Target, a lipid/polyisoprenoid-binding YceI-like domain-containing protein from Maricaulaceae: MLRTSLLALAGLALMAPTALAQDWTVDHDASSVAFETTVSGGAVTGAFDTWTAAITLDPADLENARIEASVTTASGSTGNRQMDDSMLSNAGLNPTDFETARFVSDDIRATDTGYEAHGILTIRGSDQPLVMPFTLDITDGRAVADSHFVIARTDFGIGGSSWGSAAAEIAMVLHIEADAAN

Starting binder, a 123-residue nanobody: EVQLVESGGGLVQPGGSLRLSCAASGFTFENYYMSWVRQAPGKGLEWVAVILVVLLSKDYVDSVKGRFTISRDNAKKSLYLQMNSLRAEDTAVYYCARQKRGHIRDTDGVDVRGQGTLVTVSS

Co-folded model of the target and the binder:
Amino acid sequence: MLRTSLLALAGLALMAPTALAQDWTVDHDASSVAFETTVSGGAVTGAFDTWTAAITLDPADLENARIEASVTTASGSTGNRQMDDSMLSNAGLNPTDFETARFVSDDIRATDTGYEAHGILTIRGSDQPLVMPFTLDITDGRAVADSHFVIARTDFGIGGSSWGSAAAEIAMVLHIEADAAN
Amino acid sequence: EVQLVESGGGLVQPGGSLRLSCAASGFTFENYYMSWVRQAPGKGLEWVAVILVVLLSKDYVDSVKGRFTISRDNAKKSLYLQMNSLRAEDTAVYYCARQKRGHIRDTDGVDVRGQGTLVTVSS
Repeated sequence: MLRTSLLALAGLALMAPTALAQDWTVDHDASSVAFETTVSGGAVTGAFDTWTAAITLDPADLENARIEASVTTASGSTGNRQMDDSMLSNAGLNPTDFETARFVSDDIRATDTGYEAHGILTIRGSDQPLVMPFTLDITDGRAVADSHFVIARTDFGIGGSSWGSAAAEIAMVLHIEADAAN
Repeated sequence: EVQLVESGGGLVQPGGSLRLSCAASGFTFENYYMSWVRQAPGKGLEWVAVILVVLLSKDYVDSVKGRFTISRDNAKKSLYLQMNSLRAEDTAVYYCARQKRGHIRDTDGVDVRGQGTLVTVSS
């Protein structure tokens, strides 16, 4: 009697799939990895054209969520040749020695206003802890995420004190759209 | 639907001040660069000012630097332009605009704009 009821419950559980790991395929044409800063008191914006993101994220199973992103440093531009030359110089991002900048999460948490990805940001060979806040809307298997956060370029040895007209603050402005992979 | 609604235009004497407002709806206002653009009588559209999203960095066309101040209130989904020391050449229809990344100092980056508010600087 009781064994038959347990087998029926186990059978129903096997027919109702448990939460699967949710991977996402990024839509690069709809996405951007952008930044903003200030040089000589004026606004500067730029973007990285070449990047990848491996995303496993199910809001119902954050313990198994992971974000691993890489940006090709040489793909950065601001629309200003002189600023681009400085950014891509040895004193800047130094793409010759540091081909990629990378973020790898170690913990993703829900918050009152969205999510946080805790992890390590590596730029110019320097590892820094980062809490990356983001919003996430999932509709019909399509995810839209936005993230705004500030880093200090000097924490990564970018330009140092010799770039006195350029602010230390670099604001990242991320927009990511992706389709459910499974 | 995306909407931008400007207000605060009017007739003002040279040397006077006006504050333009823009109410935004239908999109996540705080994620977008916002700008003011203007069209003087018989002229094309001219970019005036931009405000960014994280550091709230600002930039202005040279002719208004030191006189105009762009600002935003993300909680109210609102964009502002404080215009001081107005001159006759500031006479135009002023448009609130949503600005594309990568085009922060030109009118080619405007993807949405309102119907505008008229500013007339005349004695």

The site lay mainly on the target's β-strands. In the binder's CDR2, Val53, Val54 and Leu55 made backbone hydrogen bonds to target Glu36. In CDR1, Tyr33 also hydrogen-bonded to Glu36 and Asn31 to target Asp146, while CDR3 reached target Ala43 and Thr45. Numbering is sequential along each chain and follows no antibody scheme. All structures and binding outcomes here came from computation rather than experiment.

The best design at any point served as the template for the next trial. Every change was made in the binder.

## Trial 1

The Lys58→Thr and Ile104→Val variant, set against the starting design, was a stronger predicted binder. Thr58 in CDR2 grazed target Gly41, Gly42 and Ala43, where lysine had brushed only Ala43. In CDR3, the shorter Val104 loosened the packing against target Thr45. These faint contacts did not explain the gain. Both changes entered the template.

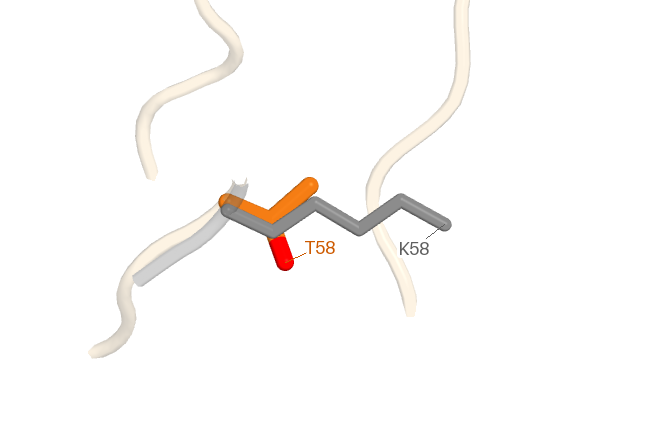
Lys58→Thr, with the old side chain gray and the new one orange; target residues, blue in other close-ups, are too distant to appear. Throughout, dashed lines are the polar contacts of just the one model drawn; the description keeps to bonds found in a majority of the models.

## Trial 2

Glu30→Leu with Leu55→Ile: a far worse binder in the prediction. Position 30 skimmed target His148 either way. Ile55 kept the backbone bond to target Glu36 but lay against Glu36 and Thr37, whereas leucine had reached Glu169 and Ala171. Branching closer to the backbone may have cost useful reach, though the changes were not separated. Neither was kept.

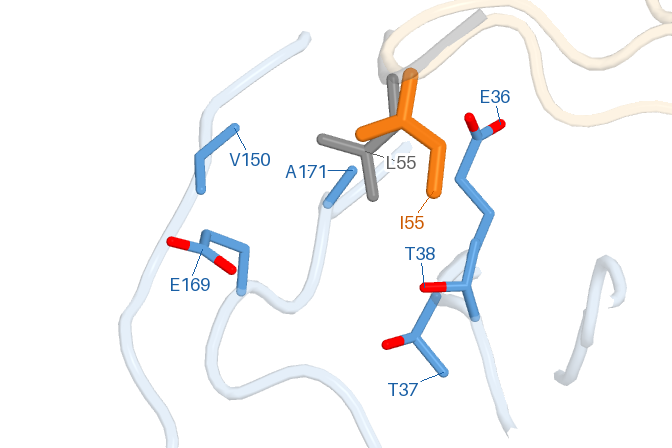
Leu55→Ile beside target Glu36, Thr37, Glu169 and Ala171.

## Trial 3

For Val54→Thr and Arg101→Ile, the computed verdict was strongly unfavorable. The more polar Thr54 retained its backbone bond to target Glu36 but stopped packing against it. In the template, CDR3's Arg101 formed a salt bridge with target Asp146 and a hydrogen bond with His175; isoleucine lost both and rested on target Ser32 and Ala34. A new bond from binder Asn31 to target His148 apparently could not compensate, and the template stood.

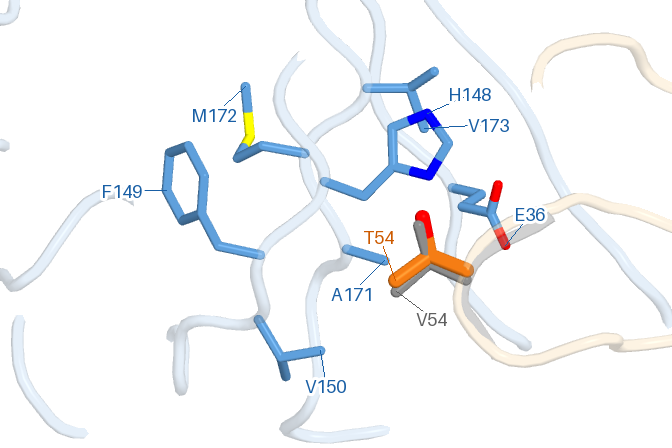
Val54→Thr among target Glu36, His148, Ala171 and Val173.

## Trial 4

With Glu30→Tyr and Val54→Tyr swapped in, the design ended up a much weaker predicted binder. It could not be placed reliably on the target, so no new contacts could be read. Val54 had fitted among target Glu36, His148 and Ala171, a space perhaps too small for an aromatic ring. Both changes were dropped.

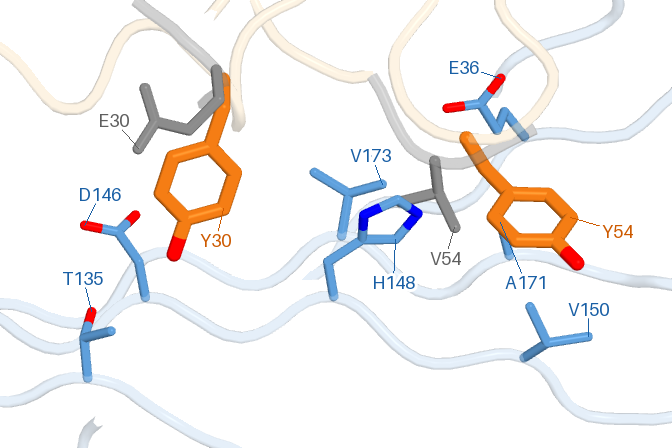
Val54→Tyr and Glu30→Tyr with target Glu36, Asp146, His148 and Ala171.

## Trial 5

With Gln99→Leu and Arg101→His, modelled binding came out stronger than for the template. Position 99 in CDR3 had no lasting target contact before or after. His101 gave up the salt bridge to target Asp146 but still hydrogen-bonded to and packed against target His175, suggesting that the salt bridge was dispensable. Both changes were carried forward, with neither separately credited.

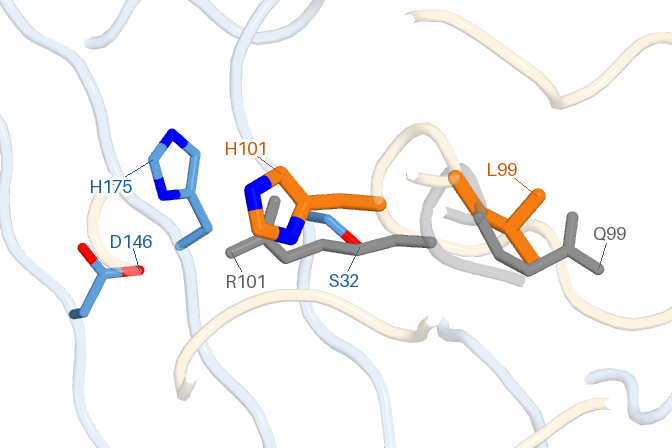
Arg101→His and Gln99→Leu with target Ser32, Asp146 and His175.

## Trial 6

Introduced into the binder, Leu55→Phe and Thr58→Lys gave a predicted affinity that was essentially conserved. In this template, Leu55 lay against target Glu36, Thr37 and Ala171. The larger phenylalanine exchanged Thr37 for Val150 and Glu169, and binder Val54 gained packing against Glu36. Position 58 stayed marginal to target Ala43. There seemed to be room for a ring at 55, but the template was unchanged.

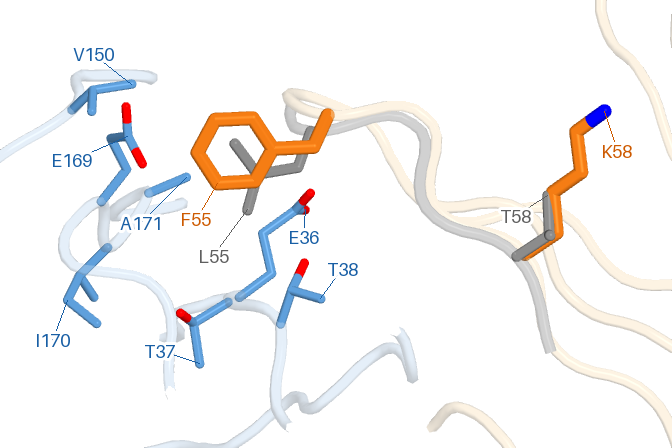
Leu55→Phe and Thr58→Lys with target Glu36, Val150, Glu169 and Ala171.

## Trial 7

The Asn31→Gln and Leu52→Gly variant was predicted to bind far more weakly than the template. Glutamine, one methylene longer, still touched target Asp146 but lost the hydrogen bond to it and the packing against His148. Leu52 in CDR2 had covered target Glu36, Ala43 and Thr45, while glycine only grazed Glu36. Either loss could have mattered, and the pair was discarded.

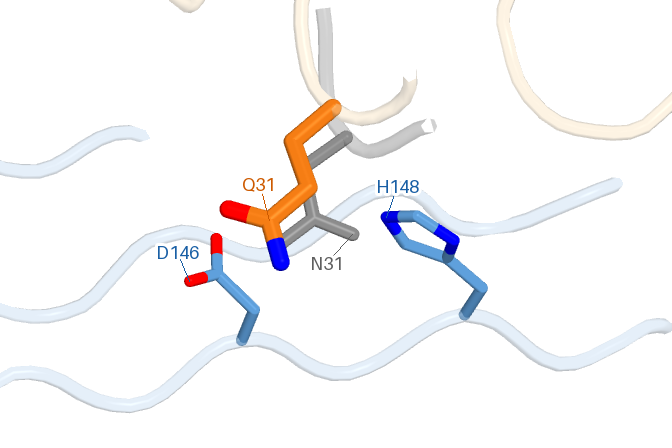
Asn31→Gln next to target Asp146 and His148.

## Trial 8

Val53→His with His101→Ser: a much worse computed binder. No dependable bound arrangement emerged. In the template, Val53 rested against target His148 and His101 bonded to target His175. A bulkier, polar residue at 53 might have crowded the interface, and serine might have been too short to reach His175. The template stayed.

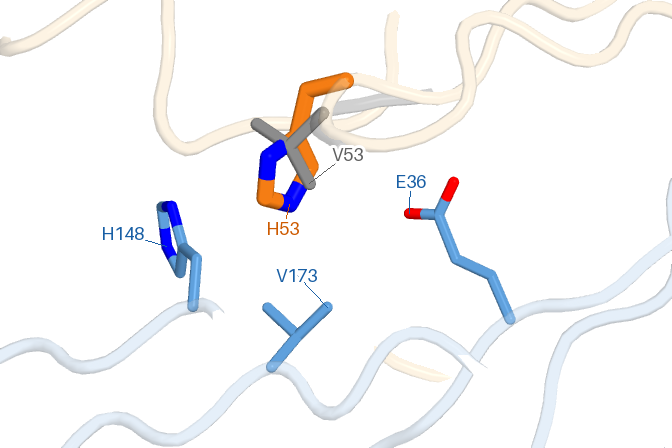
Val53→His near target Glu36, His148 and Val173.

## Trial 9

For Thr58→Lys and Val104→Ile, the predicted binding verdict was unfavorable. Position 58 still just brushed target Ala43, and either residue at 104 packed against target Thr45, so the contacts offered no explanation. The result did agree with trial 1, which this pair reversed. Thr58 and Val104 remained.

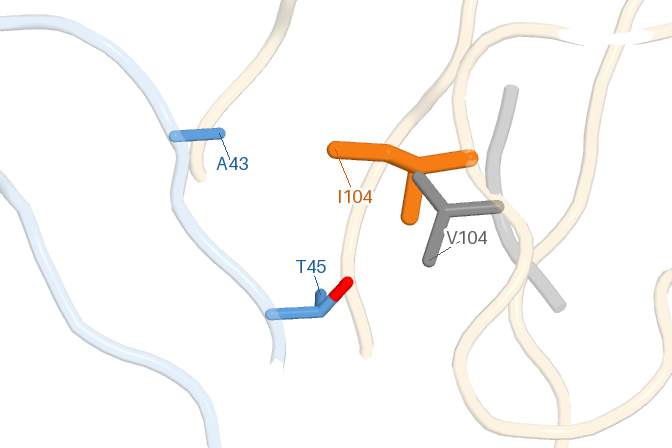
Val104→Ile beside target Ala43 and Thr45.

## Trial 10

Swapping in Asn31→Tyr and Leu52→Tyr left a far weaker binder in the model. Tyr31 spread over target Thr135, Asp146 and His148 but lacked asparagine's hydrogen bond to Asp146. Tyr52 met the same target residues as leucine had. Broader coverage seemed a poor substitute for that bond, although bulk at 52 could also have hurt. Neither change was retained.

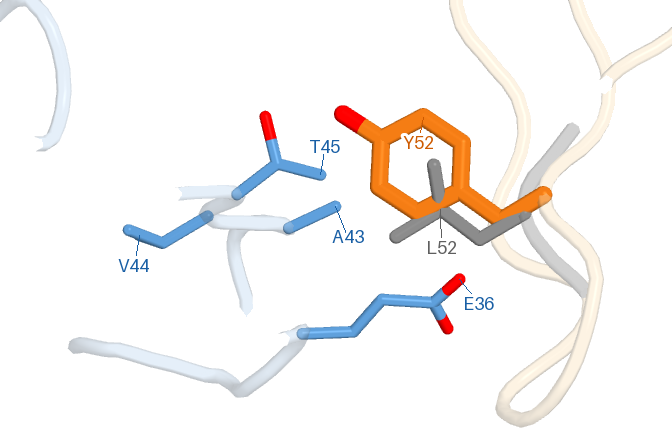
Leu52→Tyr with target Glu36, Ala43, Val44 and Thr45.

## Trial 11

With Asn31→Arg and His101→Thr, predicted binding came out much weaker than for the template. Arg31 replaced the hydrogen bond to target Asp146 with a salt bridge and lost its packing against His148. Thr101 let go of target His175 altogether, while binder Val54 gained packing against target Glu36. The new charge pair apparently did not offset the losses, and the variant was set aside.

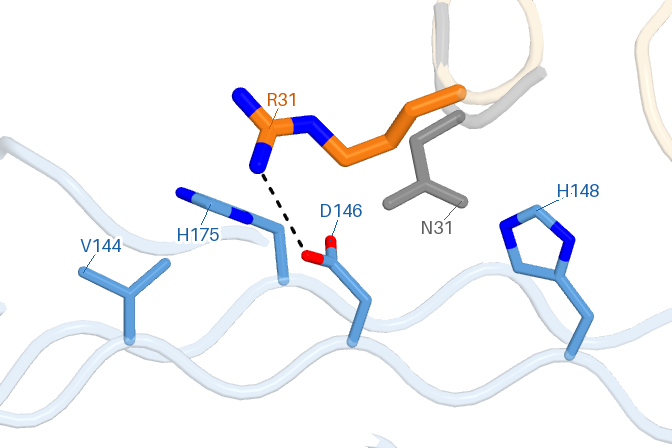
Asn31→Arg with target Val144, Asp146, His148 and His175.

## Trial 12

Introduced together, Tyr33→Phe and Leu55→Ile compromised the predicted affinity. Phe33 preserved the packing against target Glu36 and Thr45 but, lacking a hydroxyl, lost the hydrogen bond to Glu36. Ile55 again fell short of target Ala171. Both were plausible costs, and the template was kept.

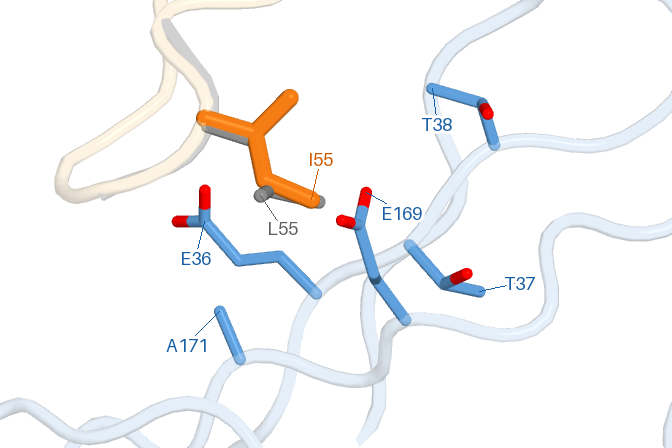
Leu55→Ile among target Glu36, Thr37, Thr38 and Ala171.

## Trial 13

The Leu55→Ile and Leu56→Phe variant, set against the template, was a weaker modelled binder. Leu56 had only skimmed target Glu36, and phenylalanine found no stable contact. Ile55 once more lost target Ala171. Every variant carrying Ile55 had shared that loss and fared worse, which implicated it without isolating it. The pair was not adopted.

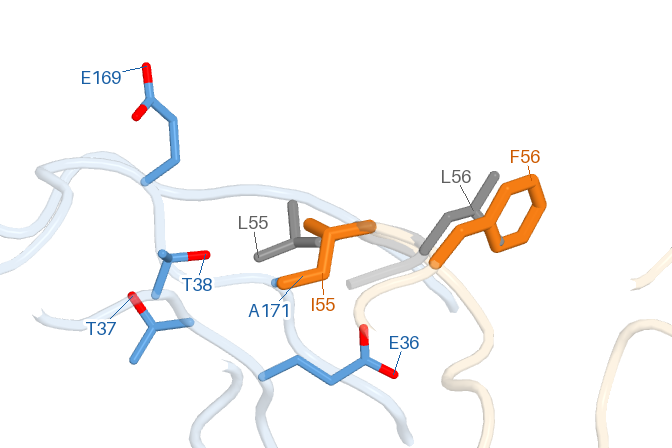
Leu55→Ile and Leu56→Phe with target Glu36, Thr37, Glu169 and Ala171.

## Trial 14

Asn31→His with Val53→Lys: a worse predicted binder. His31 no longer held target Asp146 or His148. Lys53 kept the backbone bond to target Glu36 but shifted its packing from His148 to Val173. Although binder Val54 gained packing against Glu36, the unchanged His101 lost its hold on target His175, suggesting a disturbance that spread to CDR3. Both changes were dropped.

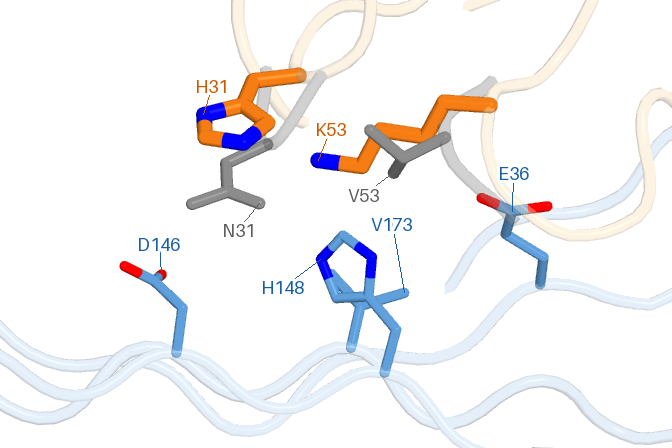
Val53→Lys and Asn31→His with target Glu36, Asp146, His148 and Val173.

## Trial 15

For Ser57→Gly and Arg105→Gly, the computed verdict was favorable. In CDR2, Ser57 had packed against target Ala43, which glycine only brushed. In CDR3, Arg105 had by now little contact with Ala43, and glycine had none that persisted. Thinner contacts did not account for the gain; glycine's backbone freedom may have let the loops settle. Both changes joined the template.

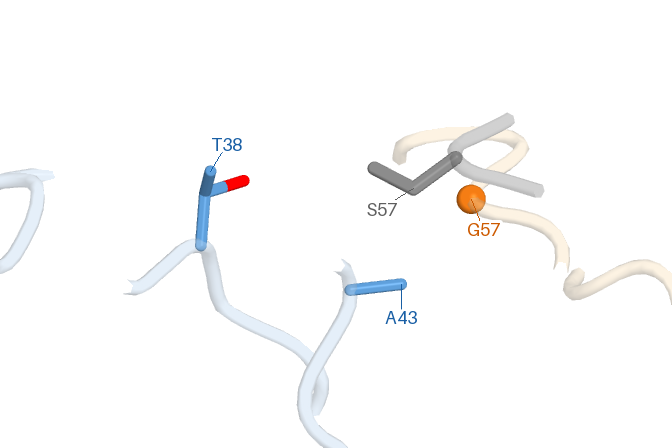
Ser57→Gly near target Thr38 and Ala43.

## Trial 16

With Glu30→Asp and Gly57→Ala swapped in, the design ended up a stronger predicted binder. Asp30, like glutamate, only grazed target His148. Alanine's methyl group restored packing against target Ala43. Binder Leu52, Val54 and Val104 also gained packing against target Ala43, Glu36 and Gly46 respectively, while binder Tyr33 stopped packing against Glu36. A small nonpolar group at 57 may have tightened the fit, though its effect was not isolated. Both changes were kept.

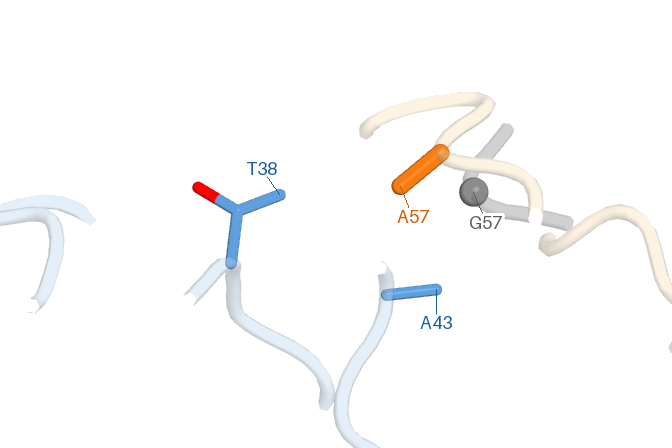
Gly57→Ala near target Thr38 and Ala43.

## Final design

The design from trial 16 was the best overall, with a confidently modelled interface and far better predicted binding than the start. It carried Glu30→Asp, Ser57→Ala, Lys58→Thr, Gln99→Leu, Arg101→His, Ile104→Val and Arg105→Gly.

Final sequence: EVQLVESGGGLVQPGGSLRLSCAASGFTFDNYYMSWVRQAPGKGLEWVAVILVVLLATDYVDSVKGRFTISRDNAKKSLYLQMNSLRAEDTAVYYCARLKHGHVGDTDGVDVRGQGTLVTVSS

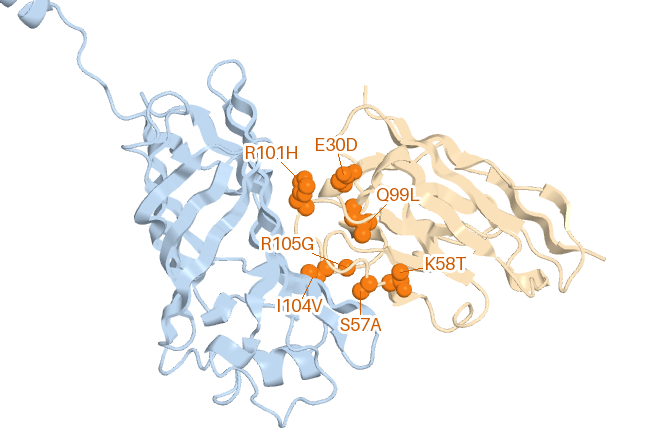
The whole final complex, with the target pale blue, the binder pale orange and side chains that differ from the start as orange spheres.

## What the target wants

Because changes came in pairs, preferences at single positions remained inferences. The predictions favored a hydrophobic CDR2 whose backbone bonded to target Glu36 at positions 53 to 55. That meant Leu52 over target Ala43 and Thr45, compact valines at 53 and 54 against target His148, and a side chain at 55 that reached target Ala171, either leucine or possibly phenylalanine.

Around this core, they favored well-placed hydrogen bonds from binder Asn31, Tyr33 and His101 to target Asp146, Glu36 and His175 respectively. Small residues suited the edges: Ala57 against target Ala43, Gly102 bonding through its backbone to target Ser32, and Val104 against target Gly46, Ala47 and Thr78.

The predictions disfavored variants with larger residues at 31, glycine or tyrosine at 52, polar or bulky residues at 53 and 54, isoleucine at 55, phenylalanine at 33, or a residue at 101 unable to hydrogen-bond to target His175.